Designing a nanobody against a bacterial DUF1844 domain-containing protein

The site on this bacterial DUF1844 domain-containing protein posed a problem of mixed chemistry. Its helices placed leucines and aromatic rings beside small serines and acidic side chains, and its loops added charges of both signs. A binder had to cover the greasy patches without leaving the polar groups between them buried and unpaired.

The target sequence was: MSKKGDGFTMEEEGKQKLSTREAMPKIDFSSFILSLYSSGLVQLGKVEEPSTGKKSVNLDLAQHSIDMIAMLEEKTCGNLTSDEENLLKTLLSELRLAYVEARA

The starting binder, a nanobody, was: EVQLVESGGGVVQPGGSLRLSCAASGFTFDYLAMSWVRQAPGKGPEWVSSIWVRLGYTLYADSVKGRFTISRDNSKNTLYLQMNSLRPEDTALYYCARDTFLLGTIYIDYSSQGTLVTVSS

The two are predicted to dock like this:
Amino acid sequence: MSKKGDGFTMEEEGKQKLSTREAMPKIDFSSFILSLYSSGLVQLGKVEEPSTGKKSVNLDLAQHSIDMIAMLEEKTCGNLTSDEENLLKTLLSELRLAYVEARA
Amino acid sequence: EVQLVESGGGVVQPGGSLRLSCAASGFTFDYLAMSWVRQAPGKGPEWVSSIWVRLGYTLYADSVKGRFTISRDNSKNTLYLQMNSLRPEDTALYYCARDTFLLGTIYIDYSSQGTLVTVSS
């Protein structure tokens, strides 16, 4: 059994939620789009919904997540580092593929 | 049942190295991020590093960048943290964690019990 936290922000049954002040990754563009990607994966049933532990598909919300990342690609054109641009394109491609798979 | 079991902590002199291991079971290293978090005596938890296994993408806290390397071995479903050039301020209890990374925050649903790393002369 995984440890229930001492000194962490914890949910019951061994789950943890770290405080944003103490445990946040450095705030930057890559971290932001990774969080949007994670939301999209949950909405496409690739990752369990944290509160229920179950996978489900919501195509409308997933399309919204994809649209947000696509909007960021347009708005940031010419302003991204090579690493940021590559990550963004990869995340968008991955979500679009997963979206098509979830529709089948 | 999700389980995370870490090992590899110990006492080391400044400038030394340690490699932490975290064996995972009950899930696959697919879409989720895996993270290392540490907690120094009397302090709150501090995020150290994360890896998105499917993406091959890694992130590091500024305090450890260039000294620590996160990695994994898929055949053993095991996460690693190679810690080089250790400093006294790296002294902490180190946890590995499964991380959904929702909405710009570390969102850990399971963590290991922690392994103590002590850096002192």
């Amino acid at each position: 059994m995984s440890k229930k936290g001492d000194g962490f922000t914890m949910e019951e049954e061994g789950k943890q939620k770290l405080s944003t002040r103490e445990a946040m990754p450095k705030i930057d563009f890559s971290s932001f789009i990774l969080s949007l990607y994670s939301s999209g994966l949950v909405q496409l049933g690739k990752v369990e919904e944290p509160s229920t532990g179950k996978k489900s598909v919501n195509l409308d919300l997933a399309q919204h997540s994809i649209d947000m990342i696509a909007m960021l690609e347009e708005k940031t054109c010419g302003n991204l580092t090579s690493d940021e641009e590559n990550l963004l394109k990869t995340l968008l491609s991955e979500l679009r593929l997963a979206y098509v798979e979830a529709r089948a | 049942e999700v389980q995370l079991v870490e090992s590899g902590g110990g006492v080391v002199q400044p400038g030394g190295s340690l490699r932490l291991s975290c064996a995972a079971s009950g899930f696959t290293f697919d879409y989720l991020a895996m993270s290392w978090v540490r907690q120094a005596p009397g302090k709150g938890p501090e995020w150290v590093s994360s890896i998105w296994v499917r993406l091959g993408y890694t992130l590091y806290a500024d305090s450890v960048k260039g000294r620590f390397t996160i990695s994994r071995d898929n055949s053993k479903n095991t996460l690693y943290l190679q810690m080089n050039s250790l400093r006294p301020e790296d002294t902490a209890l180190y946890y590995c964690a499964r991380d959904t990374f929702l909405l710009g925050t570390i969102y850990i649903d399971y963590s290991s019990q922690g392994t103590l790393v002590t850096v002192s002369s």

Every structure and binding effect described here came from computation, and nothing was measured. Residues were numbered sequentially along each chain, without an antibody numbering scheme. A script chose the swaps, and each mutant was compared with the parent sequence, meaning the best design up to that point. All swaps were in the binder.

Mutant 1 carried L55->I/D109->I. Binder L55 had rested against target Y37 and L91, and binder D109 against target K15. The pair was predicted to bind better and became the parent sequence. In a shifted pose, I55 lay against target T90 and E94, I109 met target M10, and binder Y107 left target P50. Trading a carboxylate for a hydrocarbon plausibly suited the methionine, while the branched isoleucine may have fitted the helix well, but the two contributions could not be separated.

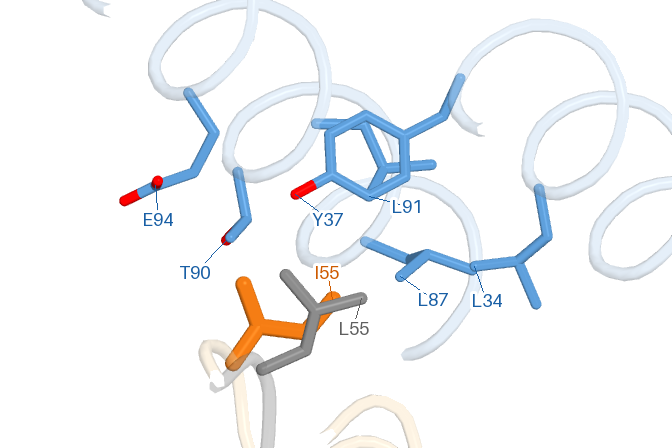
The L55->I swap near target Y37, T90, L91 and E94, with the old side chain in gray, the new one in orange and target residues in blue. The close-ups each come from a single predicted structure, whose polar contacts are dashed; the description keeps to bonds found in a majority of the models.

Mutant 2 combined F101->W/I108->Q. Binder F101 had sat among target P25, S31, L34 and S35, whereas I108 only grazed target Q16. Predicted binding improved, and both swaps were carried forward. W101 kept the phenylalanine's partners, reached target R21 and formed a hydrogen bond to the backbone of target S31. Q108 merely brushed target K17 and L18. As the pose adjusted, binder Y57 gained target D83 and binder I109 lost target M10. An indole offers both a broad face and an NH donor, which probably suited this partly polar patch, although the tryptophan was not tested alone.

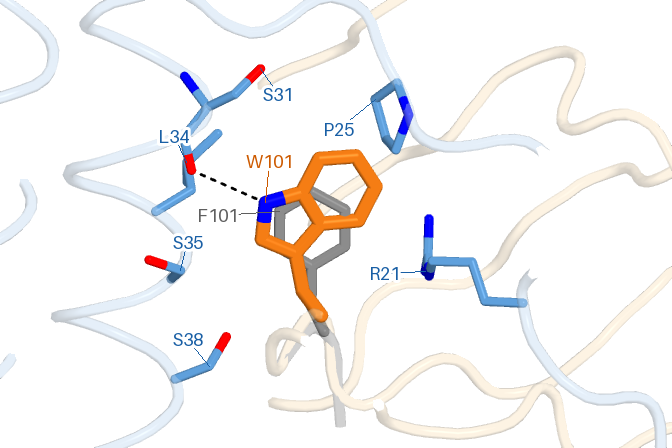
The F101->W swap among target R21, P25, S31, L34 and S35.

Mutant 3 made a single swap, W52->F, where the binder's tryptophan had leaned on target L34. This design was predicted to bind better, so it took over as the parent sequence. F52 retained L34 and also reached target Y37. The smaller ring may have settled more easily between the leucine and the tyrosine, gaining a neighbor despite its reduced surface.

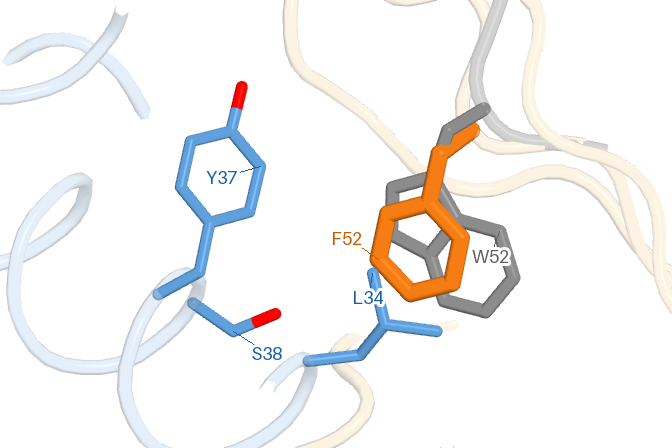
The W52->F swap beside target L34, Y37 and S38.

Mutant 4 introduced Y31->D/Q108->I. Binder Y31 had lain across target L41 and K46, while Q108 by now lightly touched target K17 and A23. The mutant was predicted to bind far worse and was set aside. D31 only skimmed target L41, K46 and V47, although I108 found target F8 and L18. The pose moved, and binder W101 lost both its hydrogen bond to target S31 and its contact with L34. The new hydrophobic contacts apparently could not repay these losses, to which either swap might have contributed.

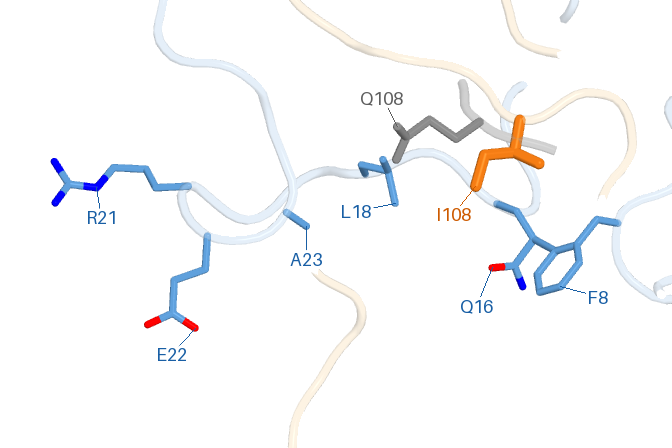
The Q108->I swap with target F8, Q16, L18 and A23.

Mutant 5 replaced two tyrosines, Y31->V/Y110->V. The first had covered target L41 and K46, and the second had scarcely reached target M10. Binding was predicted to be far worse, and the parent sequence stood. V31 had no lasting partner. In the altered pose, binder V110, V37 and P45 all met target L18 and binder L32 met target S38, but the salt bridge from binder R54 to target E94 broke. Valine was probably too short to stand in for the ring at position 31, hydrophobic though it was.

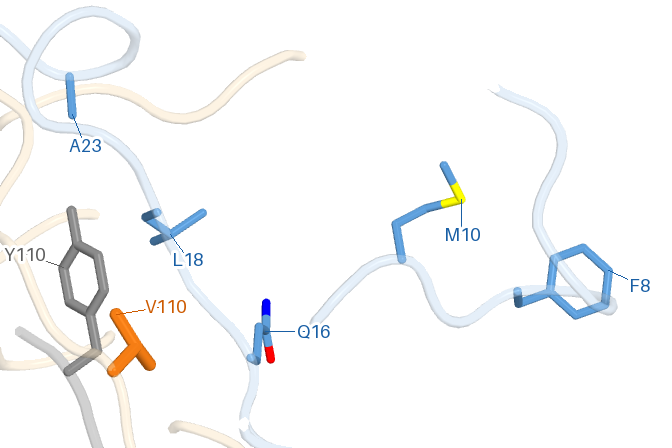
The Y110->V swap near target F8, M10 and L18.

Mutant 6 carried Y31->D alone, replacing the ring that had rested on target L41 and K46. It was predicted to bind far worse than the parent sequence. D31 made only glancing contact with target K46 and V47, and the pose shifted. Binder I109 gained target L18, but binder F52 lost target Y37 and binder R98 lost its salt bridge to target E48. This swap was therefore sufficient for a large penalty. A nearby lysine might have seemed a good match for aspartate, but the tyrosine's value more likely lay in covering the leucine and the lysine's hydrocarbon stem.

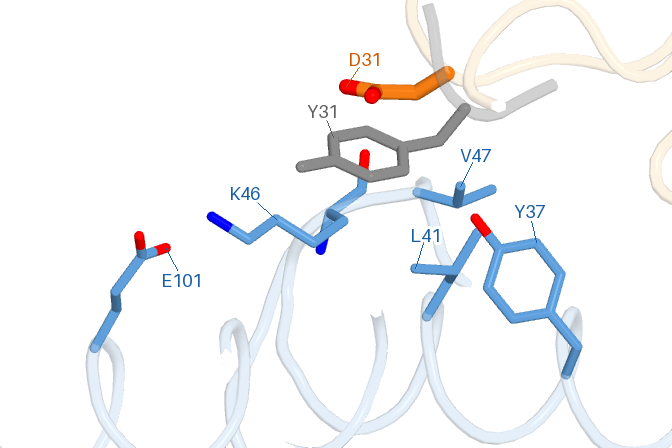
The Y31->D swap beside target L41, K46 and V47.

Mutant 7 joined Y31->D/L103->I. In the parent sequence, Y31 contacted target L41 and K46, and L103 contacted target F32. The prediction was for far worse binding. With the pose displaced, D31 did form a salt bridge, to target K55, and I103 kept F32 while adding target S35. Binder R54, however, parted from target E94. The new ion pair seemed a poor exchange for the aromatic packing and the original salt bridge.

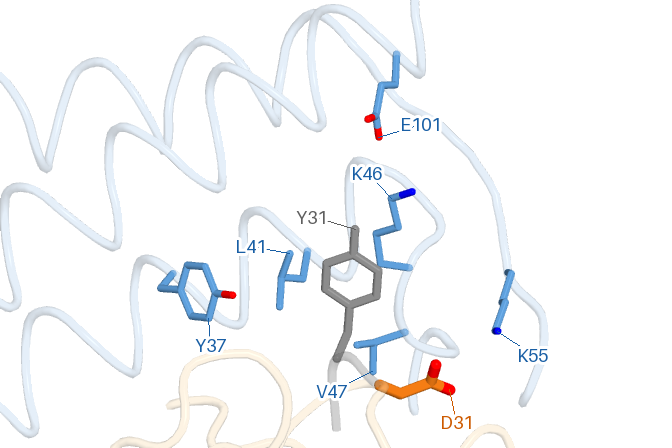
The Y31->D swap with target L41, K46, V47 and K55.

Mutant 8 paired Y31->D/I109->Y, changing the residue over target L41 and K46 and another that now lay against target Q16. It too was predicted to bind far worse. D31 held no stable contact, and Y109 leaned on target K17. The binder repositioned, bringing its L32 onto target S38 and separating its R54 from target E94. A tyrosine added elsewhere evidently did not replace the one removed from position 31.

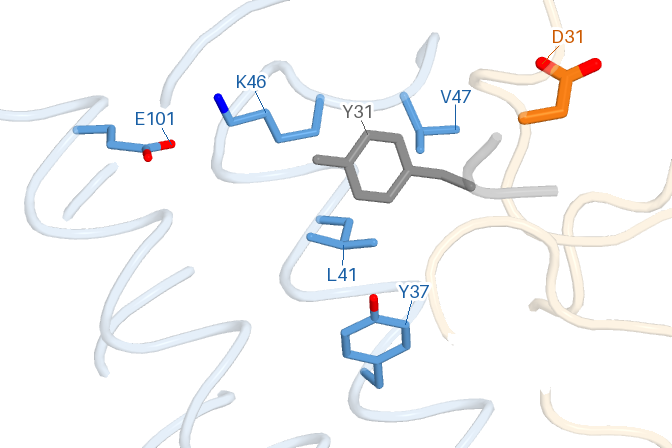
The Y31->D swap near target Y37, L41, K46 and V47.

Mutant 9 contained L102->G/Q108->I. Binder L102 had nestled against target S38, S39 and P50, and Q108 had been at the fringe of target K17 and A23. This combination was predicted to bind worse and was dropped. The pose changed, leaving G102 in faint contact with target S35 and I108 in faint contact with target K15, Q16 and K17. Glycine removed the leucine's packing surface and may have loosened the loop, though the second swap could also have explained the decline.

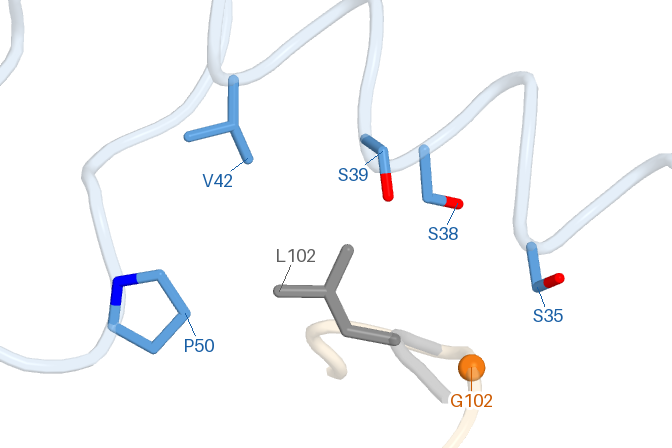
The L102->G swap among target S35, S38, S39 and P50.

Mutant 10 brought together Y31->D/Y107->Q. Y31 had covered target L41 and K46, and Y107 was back against target P50 in this parent sequence. Far worse binding was predicted. D31 just reached target K46, V47 and K55, and Q107 found no consistent partner. The overall pose held, so the direct loss of two aromatic contacts was the simplest explanation. Since Y31->D was so costly alone, little could be concluded about position 107.

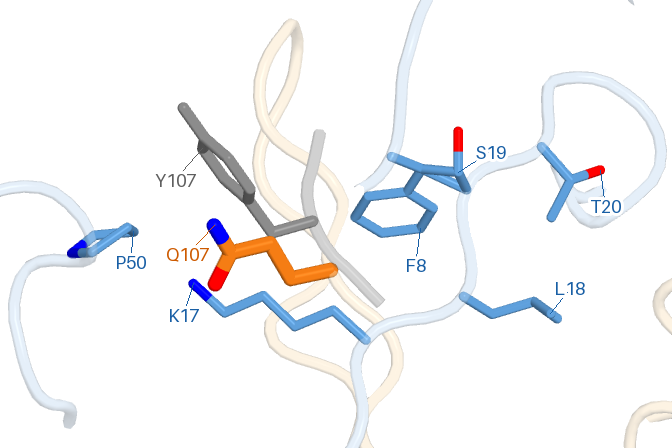
The Y107->Q swap with target K17, L18, S19 and P50.

Mutant 11 carried I55->H/W101->I. Binder I55 had touched target T90 and E94, while W101 had spanned target P25, S31, L34 and S35 and bonded to the S31 backbone. The design was predicted to bind far worse. H55 contacted target Y37, L87, L91 and E94, with a hydrogen bond to E94. I101 retained only S35 and added a backbone hydrogen bond to target S38. The shifted pose made a few contacts elsewhere, but binder F52 lost target Y37 and binder Y57 lost target D83. Removing the indole was a plausible cause, yet the histidine might also have displaced its neighbors.

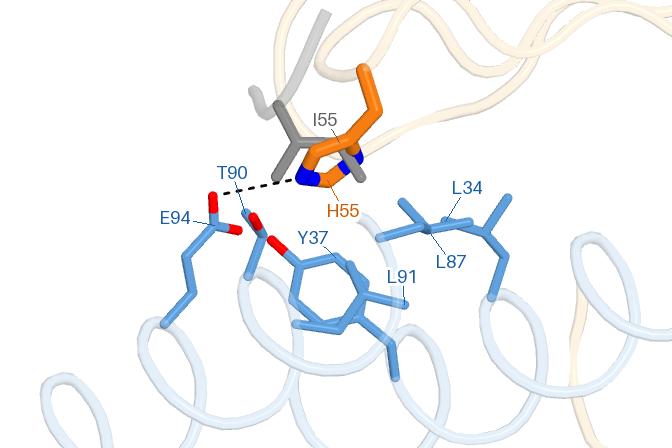
The I55->H swap beside target Y37, L87, T90, L91 and E94.

Mutant 12 combined Y31->D/Y107->R, exchanging the ring on target L41 and K46 and the ring on target P50. Predicted binding was worse, and the parent sequence was kept. D31 grazed target L41, K46 and V47, R107 brushed target L18, A23, M24 and P25, and binder W101 gained a backbone hydrogen bond to target S38. The penalty was milder than for Y31->D alone, so arginine may have compensated in part, though its light contacts did not show how.

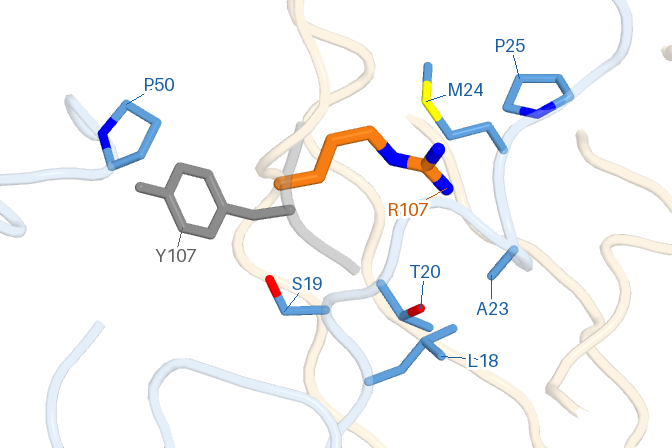
The Y107->R swap near target L18, A23, M24, P25 and P50.

Mutant 13 made only Q108->I, restoring the starting residue where glutamine had lightly touched target K17 and A23. It was predicted to bind worse. I108 settled on target L18, the pose shifted, and binder I106 met target P25. Binder W101 gained a backbone hydrogen bond to target S38 but gave up its bond to S31 and its packing against L34. Glutamine was thus preferred in this background, perhaps because a greasy side chain here drew the loop away from the tryptophan's best position.

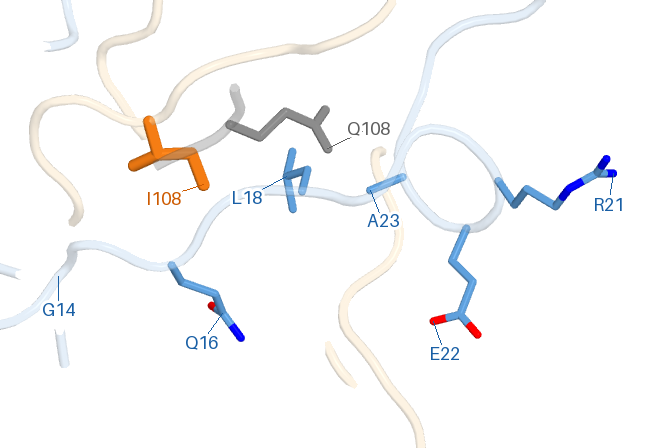
The Q108->I swap with target Q16, L18, R21 and A23.

Mutant 14 introduced D99->S at a binder aspartate that had formed a salt bridge with target R21. The serine version was predicted to bind worse. S99 made no persistent contact, and the pose moved. Binder W101 exchanged its hydrogen bond to target S31 for a backbone bond to S38, binder I106 gained target P25, and binder Y57 lost its packing on target D83. The charge pair had probably helped hold the loop in register, which a short, neutral serine could not do.

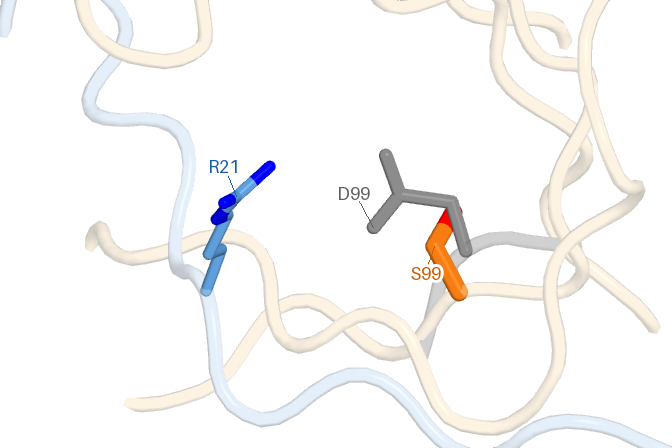
The D99->S swap beside target R21.

Mutant 15 carried I106->Q, where the isoleucine had only skirted target S19, R21 and M24. Predicted binding was essentially unchanged, and the parent sequence stayed. Q106 made similarly slight contact with target S19 and T20. Neither side chain engaged the target much, which likely explained why either polarity was tolerated.

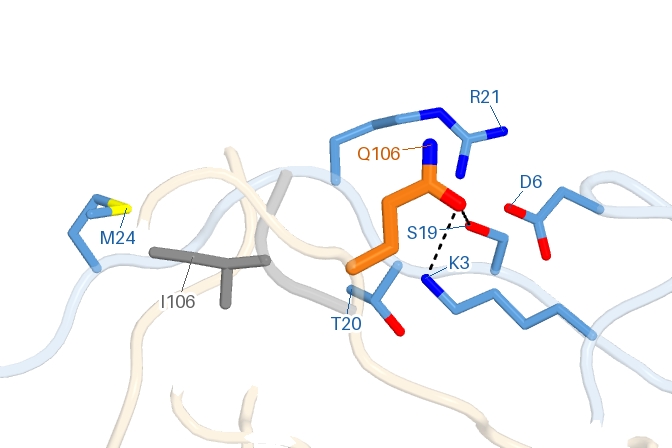
The I106->Q swap near target S19, T20, R21 and M24.

Mutant 16 made the swap I55->N, at the isoleucine lying against target T90 and E94. It was predicted to bind far worse. N55 touched target E94 and formed a hydrogen bond to it, and binder I109 gained target L18. However, binder R54 lost its salt bridge to E94, and binder Y57 lost both its hydrogen bond and its packing with target D83. As with histidine, a polar residue here bonded to E94 while Y57 came away, suggesting that the new bond disturbed a more valuable arrangement.

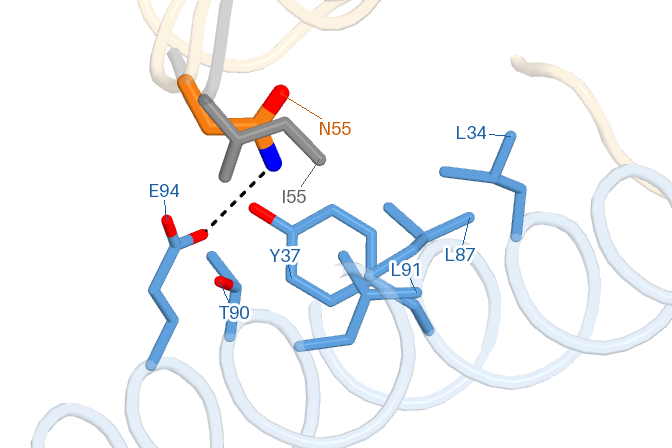
The I55->N swap beside target L87, T90, L91 and E94.

The best design overall was mutant 3, which had accumulated W52->F/L55->I/F101->W/I108->Q/D109->I. It was predicted to bind far better than the starting nanobody, and its interface was modelled with confidence.

Its sequence was: EVQLVESGGGVVQPGGSLRLSCAASGFTFDYLAMSWVRQAPGKGPEWVSSIFVRIGYTLYADSVKGRFTISRDNSKNTLYLQMNSLRPEDTALYYCARDTWLLGTIYQIYSSQGTLVTVSS

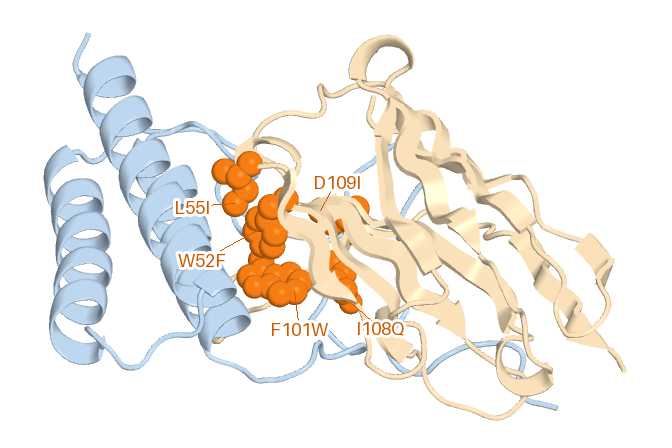
The whole final complex, with the target in pale blue, the binder in pale orange and the side chains that differ from the start as orange spheres.

Taken together, the predictions favored aromatic side chains fitted to the target's helical surface: tyrosine at binder position 31 over target L41 and K46, phenylalanine at 52 against target L34 and Y37, and tryptophan at 101 bonded to the target S31 backbone. Beside these they favored aliphatic packing, with isoleucine at 55 and leucine at 102, although the evidence for 101 and 102 came only from paired swaps. They also favored keeping the salt bridges from binder R54, R98 and D99 to target E94, E48 and R21, respectively. At the margin, glutamine was preferred to isoleucine at binder position 108, while 106 accepted either. The changes to avoid, by these predictions, were small residues at 31, polar ones at 55, loss of the charge at 99, and any new contact gained at the expense of the established rings and charge pairs.